# Minibinder design against a Sphingomonas LytTR-type domain

The starting design is an 86-residue minibinder that lays its third strand along a strand of an HTH LytTR-type domain-containing protein from an unclassified Sphingomonas. The structures and binding effects described here are inferred by computation, not observed in experiments.

Target sequence: MDFWVPYRGSVIRLATDRIERIEAERDYIRIIGEGRSYLLRATLGDMESRLASQSFVRIHRSTVIDLTRIKGMRHVGAGAWVVIDADDTERPVGRNYLSGIRHRLRL

Starting design: VSEEELARDRAEGRKLERRVRARLEEALPDHEVREVKAKRPPLIRTLLVVGVLLDDGETYFFFDWEAQRGAVIASIVRRLKAQLAR

Co-folded model of the target and the binder:
């Protein structure tokens, strides 16, 4: 599946396998991958739905990430969890999103 | 996934759990390893998940996406030691 994103007055084709994560920024989302980012006027929920058949998972109200980039998870106290990104960045898992991750992984 | 395939996955998982536990107990003499569980999710055949519960009450999950069984134990030991050093 490919996305069509605005870039310098044109529309370019962005393959989903180049997307590492998507972050919400107010009325926009930022698609991040391969050292670049693209700003689109969309909701994270819409993007999550469009990517539902792919390897993406929503980990936070503001974050969708490629599941294959996750190399681990750990509990950080008081029921809070983080995922460990391929670059060792720890990203918070929202309270309401942990069960979805566990279901996707059959944990 | 056949019942035979699931049984082999469980047997291999228990073998891996014992090996990971032994290596972690050797590598982490200041900790007690309370539980090691290894699973291969049925619908994600390229993923191995290893969960480790230590005496600090924390659970650590390690995801191995490349199915590199020969190196997975050393990788888990290295990564858990690094996480505990933080």
């Amino acid at each position: 599946m490919d996305f069509w994103v605005p870039y310098r007055g044109s529309v370019i084709r962005l393959a989903t396998d180049r997307i590492e994560r998507i972050e919400a920024e107010r009325d926009y989302i930022r698609i991040i991958g391969e050292g670049r980012s693209y700003l689109l006027r969309a909701t994270l929920g819409d993007m999550e739905s469009r990517l539902a058949s792919q390897s993406f998972v929503r980990i936070h109200r503001s974050t969708v990430i490629d599941l294959t980039r996750i190399k681990g998870m750990r509990h950080v106290g008081a029921g809070a969890w983080v995922v460990i990104d391929a670059d060792d960045t720890e990203r918070p898992v929202g309270r309401n999103y942990l069960s979805g991750i566990r279901h996707r992984l059959r944990l | 996934v056949s019942e035979e395939e699931l049984a082999r996955d469980r047997a291999e998982g228990r073998k891996l759990e014992r090996r990971v536990r032994a290596r972690l107990e050797e590598a982490l003499p200041d900790h007690e390893v309370r539980e090691v569980k290894a699973k291969r999710p049925p619908l994600i055949r390229t993923l191995l998940v290893v969960g480790v519960l230590l005496d600090d009450g924390e659970t650590y999950f390690f995801f191995d996406w490349e199915a590199q069984r020969g190196a997975v134990i050393a990788s888990i030991v290295r990564r858990l030691k690094a996480q505990l050093a933080r």

Binder Phe61 and Phe63 form backbone hydrogen bonds with target Met73 and Lys71, respectively. The Phe61 ring rests on target Met73 and Trp81, and the Phe63 ring on target Ile70 through Met73 and Leu105. On either side, binder Glu58 reaches target His75 and binder Trp65 covers target Leu67 and Thr68. Binder Pro41, Pro42 and Val49 meet the target's tail, Leu105 through Leu107.

Each step mutates the binder and is compared with the parent sequence, the best design up to that point.

Step 1. p.Leu43Glu replaces a loop leucine that has no lasting contact with the target. Predicted affinity is higher, and the variant becomes the parent sequence. Glu43 forms a salt bridge with target Arg106, and binder Glu58 now also leans on target His75. Pairing an acid with the target's basic tail probably accounts for the gain.

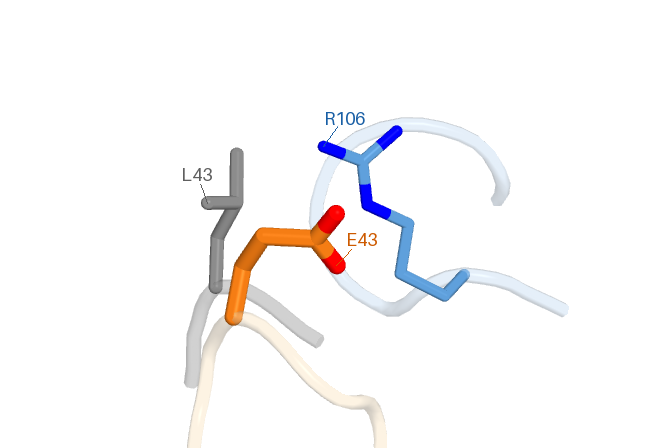
p.Leu43Glu beside target Arg106, with the old side chain in gray, the new one in orange and target residues in blue. Each close-up shows one of several predicted models, with close polar atoms joined by dashes; the text goes by what most predictions agree on, which may be fewer bonds.

Step 2. p.Phe62Glu changes a third-strand residue that only grazes target Lys71 and Gly72. The variant is predicted to bind far more weakly and is dropped. No reliable pose emerges. Such faint contacts do not explain the loss, though the ring may support the binder's own fold.

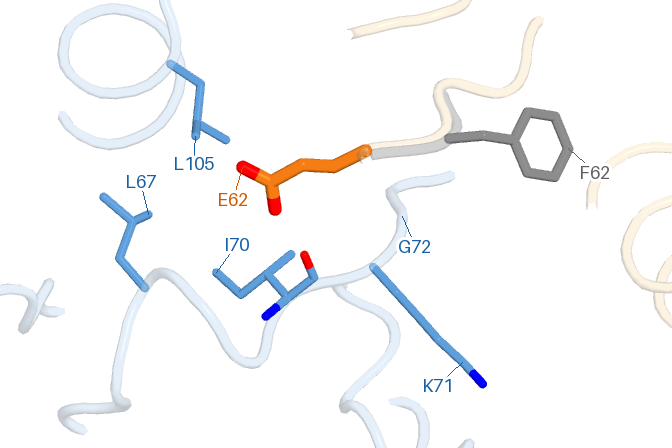
p.Phe62Glu overlaid on the parent pose, near target Leu67, Ile70, Lys71, Gly72 and Leu105.

Step 3. p.Glu43Trp exchanges the salt-bridge partner of target Arg106 for a large aromatic. It ranks worse, so Glu43 stays. The tryptophan lies against target Arg104 and Arg106 and hydrogen-bonds to the Arg104 backbone, but this apparently does not make up for the lost charge pair.

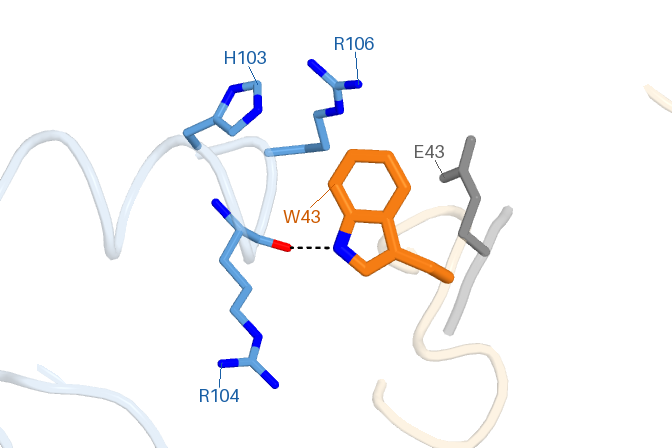
p.Glu43Trp with target His103, Arg104 and Arg106.

Step 4. p.Phe63Tyr adds a hydroxyl to the ring that sits on target Ile70 through Met73 and Leu105. The variant comes out far behind in the prediction and is discarded. The complex cannot be placed with confidence. A polar tip may be poorly tolerated on this greasy patch, or may disturb the binder itself.

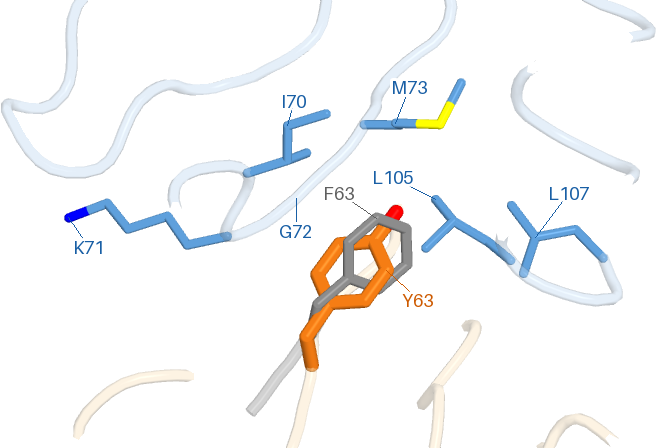
p.Phe63Tyr overlaid on the parent pose, with target Ile70 through Met73, Leu105 and Leu107.

Step 5. p.Arg86Gln neutralizes the binder's terminal arginine, which pairs with target Glu90 but also lies near the like charge of target Arg74. Predicted affinity is essentially unchanged, and the parent sequence stands. Gln86 keeps no stable contact, so losing an attraction and a repulsion together may cancel out.

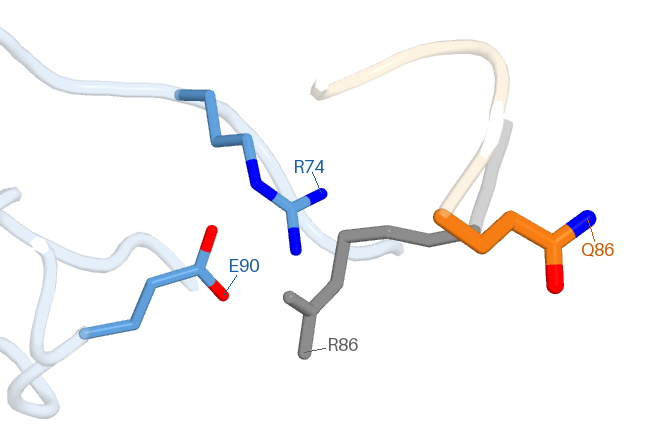
p.Arg86Gln with target Arg74 and Glu90.

Step 6. p.Gln83Arg puts a positive charge on the second helix, where the glutamine brushes target Arg74 and Ile84. It ranks about level and is not kept. Arg83 bridges to target Glu90 and lies against target Arg74, while binder Arg86 loses both partners and Glu58 stops leaning on target His75. One arginine seems simply to take over the other's mixed role.

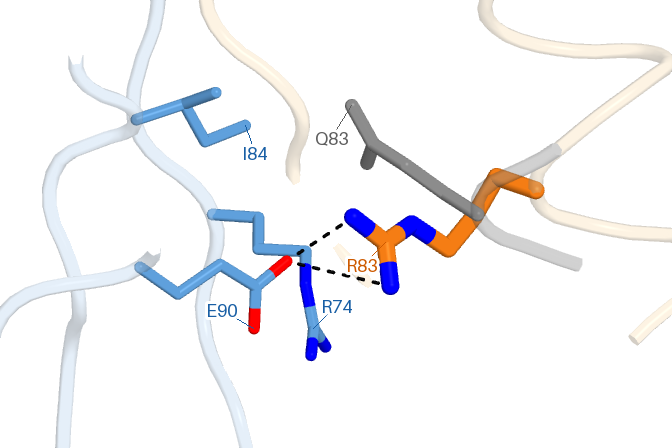
p.Gln83Arg with target Arg74, Ile84 and Glu90.

Step 7. p.Phe63Gln substitutes a flexible amide for the ring lying on target Ile70 through Met73 and Leu105. This is predicted to weaken binding greatly, and Phe63 remains. There is no dependable pose. Together with the tyrosine result, this suggests that the position needs a wholly nonpolar side chain.

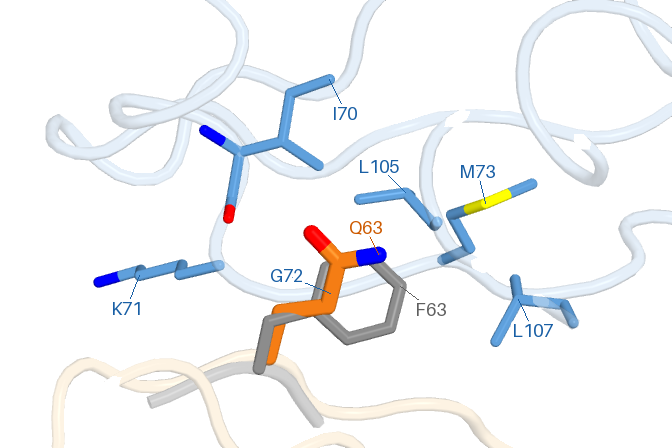
p.Phe63Gln overlaid on the parent pose, with target Ile70 through Met73, Leu105 and Leu107.

Step 8. p.Pro41Ile alters a loop proline that rests on target Arg106 in the current parent sequence. Predicted affinity is lower, and the mutation is set aside. Ile41 touches target Leu105 instead. Proline restricts the backbone, so it may hold this loop in a shape that isoleucine cannot maintain.

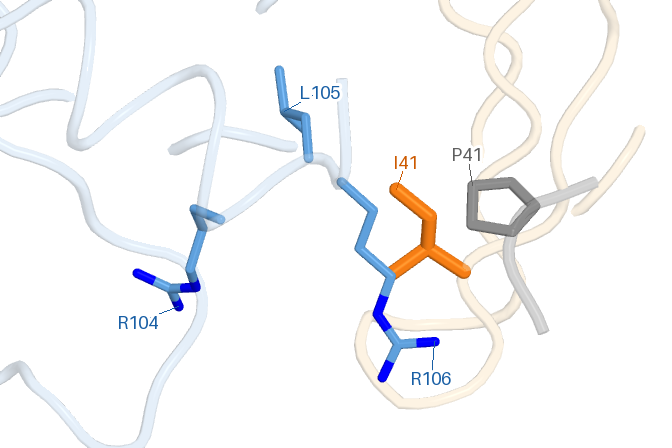
p.Pro41Ile with target Arg104, Leu105 and Arg106.

Step 9. p.Glu58Pro acts at the start of the third strand, where the glutamate hydrogen-bonds to target His75 and leans on it. The variant is predicted to bind much more tightly and becomes the parent sequence, retaining Glu43. Pro58 nestles against target His75 and Trp81 and makes a backbone hydrogen bond with His75, as an acceptor, since proline has no amide hydrogen.

The pose also shifts. Binder Phe61 leaves target Met73 and Trp81, Tyr60 takes that place, and Phe62 occupies the former site of Phe63, so the strand pairing has moved by one residue. Binder Ile44 now reaches target Ser55, and Leu47 reaches target Leu67 and Thr68. The gain probably reflects this whole rearrangement as well as the proline's own contacts.

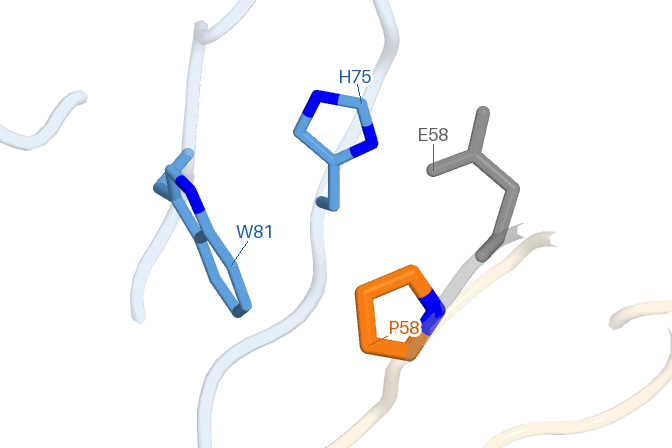
p.Glu58Pro with target His75 and Trp81, the old binder overlaid on the new pose.

Step 10. p.Pro41Phe places an aromatic ring where the proline now contacts target Leu105. It comes out behind in the prediction and is not adopted. Phe41 still meets Leu105, but binder Pro42 loses target Arg106 and binder Leu47 loses target Leu67 and Thr68. As with isoleucine, the likely cost is a change in loop shape.

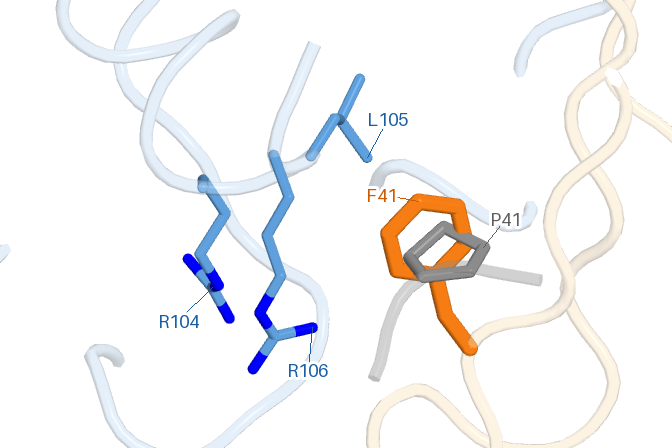
p.Pro41Phe with target Arg104, Leu105 and Arg106.

Step 11. p.Leu47Tyr enlarges the second-strand residue lying on target Leu67 and Thr68. The variant ranks far worse, so Leu47 stays. Tyr47 keeps Thr68 and hydrogen-bonds to its backbone but gives up Leu67, while binder Ile44 moves from target Ser55 to Leu67. The longer, more polar side chain seems to fit this small helical patch poorly.

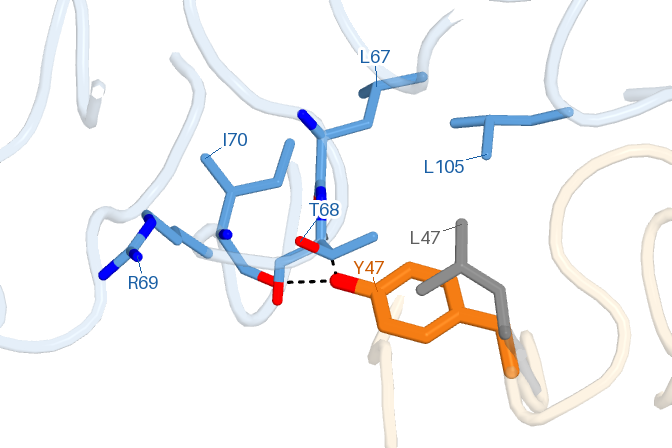
p.Leu47Tyr with target Leu67 through Ile70 and Leu105.

Step 12. p.Phe62Tyr hydroxylates a ring that now contacts target Leu67, Ile70 through Met73 and Leu105, while its backbone pairs with target Lys71. Predicted affinity is far lower, and the parent sequence is retained. No trustworthy pose results. Burying a hydroxyl here is probably costly, although glutamate also fared badly in the earlier pose, so a role in folding is possible too.

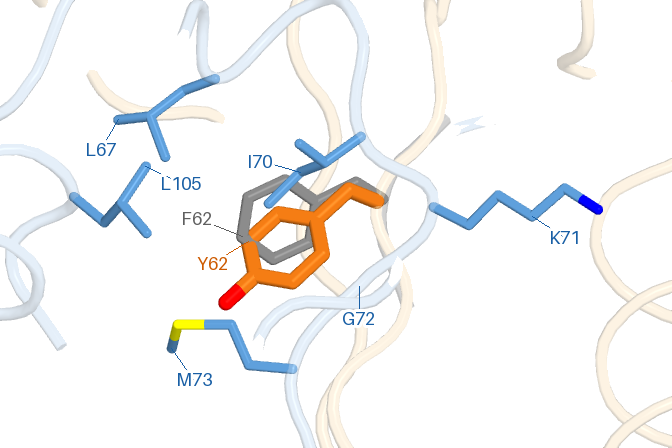
p.Phe62Tyr overlaid on the parent pose, with target Leu67, Ile70 through Met73 and Leu105.

Step 13. p.Phe61Thr shrinks a residue that, since the shift, only skims target Lys71 and Gly72. The variant falls far behind in the prediction and is dropped. Its placement on the target is uncertain. The contacts offer little explanation, but the ring may brace the strand from within the binder.

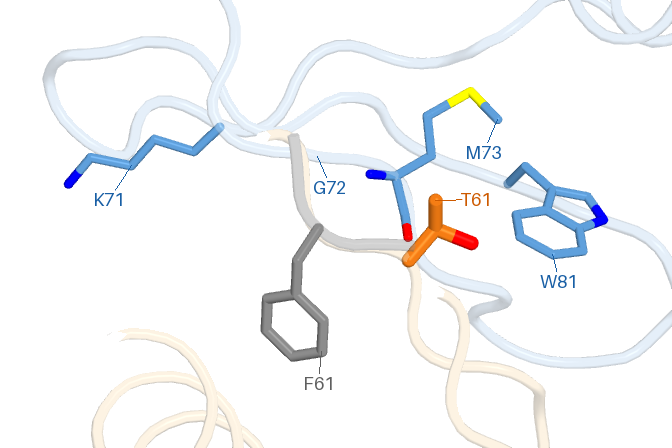
p.Phe61Thr overlaid on the parent pose, with target Lys71 through Met73 and Trp81.

Step 14. p.Phe63Tyr is applied to the shifted parent sequence, in which Phe63 has no persistent target contact. It is predicted to weaken binding sharply and is discarded. Again there is no reliable pose. Target contacts cannot account for this, which hints that the losses at position 63 involve the binder's own packing.

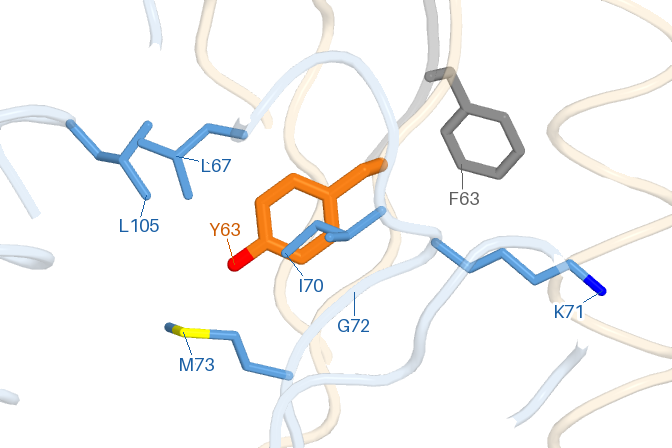
p.Phe63Tyr overlaid on the parent pose, with target Leu67, Ile70 through Met73 and Leu105.

Step 15. p.Tyr60Phe removes the hydroxyl from a residue that hydrogen-bonds to target Arg102, pairs with the backbone of target Met73 and rests on target Met73, Trp81 and Leu107. Predicted affinity holds about steady, and Tyr60 is kept. Phe60 preserves everything except the Arg102 bond, so the ring and backbone appear to do the work.

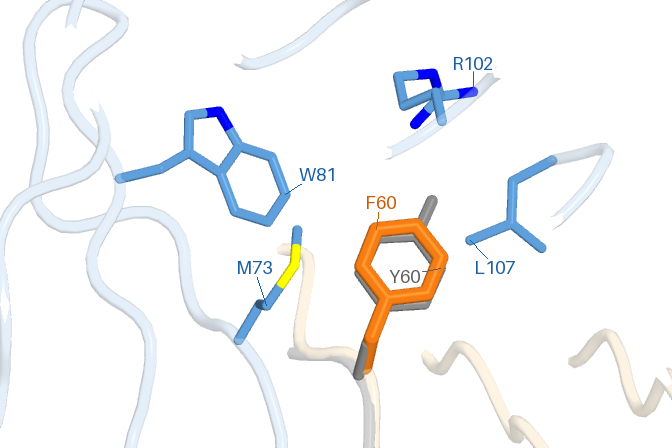
p.Tyr60Phe with target Met73, Trp81, Arg102 and Leu107.

Step 16. p.Lys39Ile replaces a first-strand lysine that hydrogen-bonds to the backbone of target Arg106. The variant ranks about the same and is not carried forward. Ile39 lightly touches target Leu105 through Leu107, binder Glu43 gains a salt bridge with target Arg104, and binder Leu47 loses target Leu67. Either the lysine's bond is worth little or these changes offset one another.

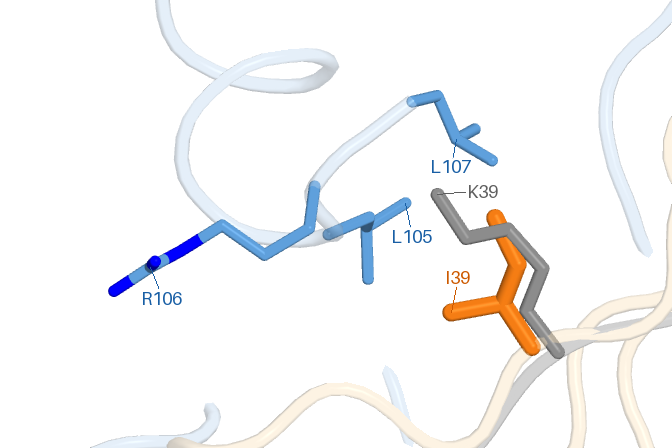
p.Lys39Ile with target Leu105, Arg106 and Leu107.

Step 17. p.Val49Ser makes a second-strand residue smaller and polar where it grazes target Leu105 and Leu107. The variant is predicted to bind more weakly, so Val49 stays. Ser49 retains only a faint contact with Leu107. Binder Pro41 moves from target Leu105 to Arg106, and binder Phe62 and Gln83 gain target Leu107 and Arg74, respectively, but binder Ile44 loses target Ser55 and Leu47 loses target Leu67. Valine favors strands and may help keep these neighbors positioned.

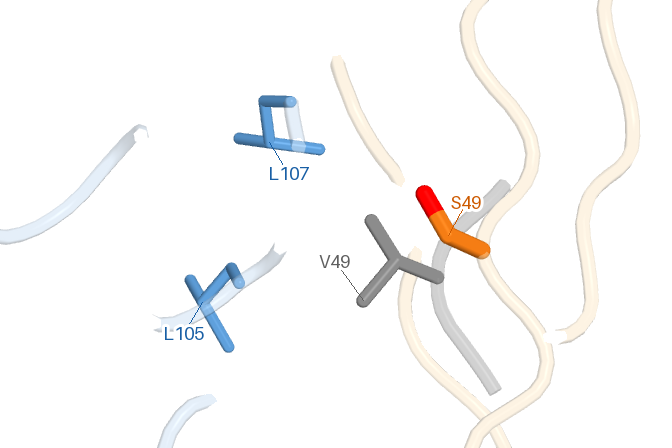
p.Val49Ser with target Leu105 and Leu107.

The best design overall is p.Leu43Glu/p.Glu58Pro. It comes out far ahead of the starting design in the prediction, with a confidently modelled interface.

Final design: VSEEELARDRAEGRKLERRVRARLEEALPDHEVREVKAKRPPEIRTLLVVGVLLDDGPTYFFFDWEAQRGAVIASIVRRLKAQLAR

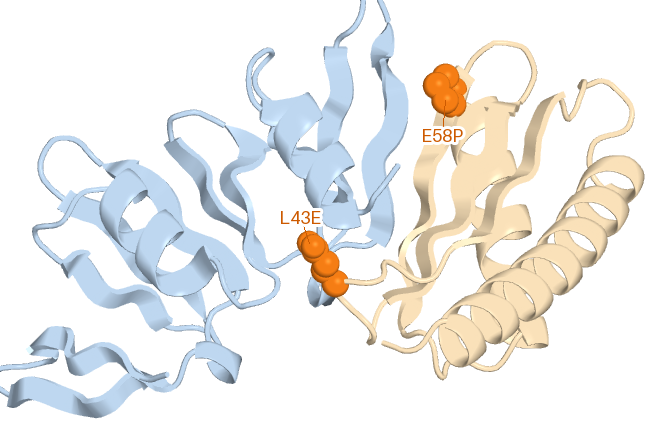
The final complex, with the target in pale blue, the binder in pale orange and side chains that differ from the start as orange spheres.

The predictions favor a binder strand that pairs with the target backbone at Lys71, Met73 and His75. Along it, they favor proline at binder position 58 against target His75 and Trp81, tyrosine or phenylalanine at 60 over target Met73, Trp81 and Leu107, and phenylalanine at 62 on the patch around target Leu67, Ile70 and Leu105. Around that core, they prefer leucine at binder position 47 on target Leu67 and Thr68, valine at 49, proline at 41 and glutamate at 43 facing target Arg106.

The predictions disfavor polar replacements for binder Phe61, Phe62 or Phe63, even where the ring hardly meets the target, as well as larger side chains at binder positions 41 and 47. The mutations tried at binder positions 39, 83 and 86 make little predicted difference, and an added hydrogen bond does not appear to repay a lost charge pair or a poorer hydrophobic fit.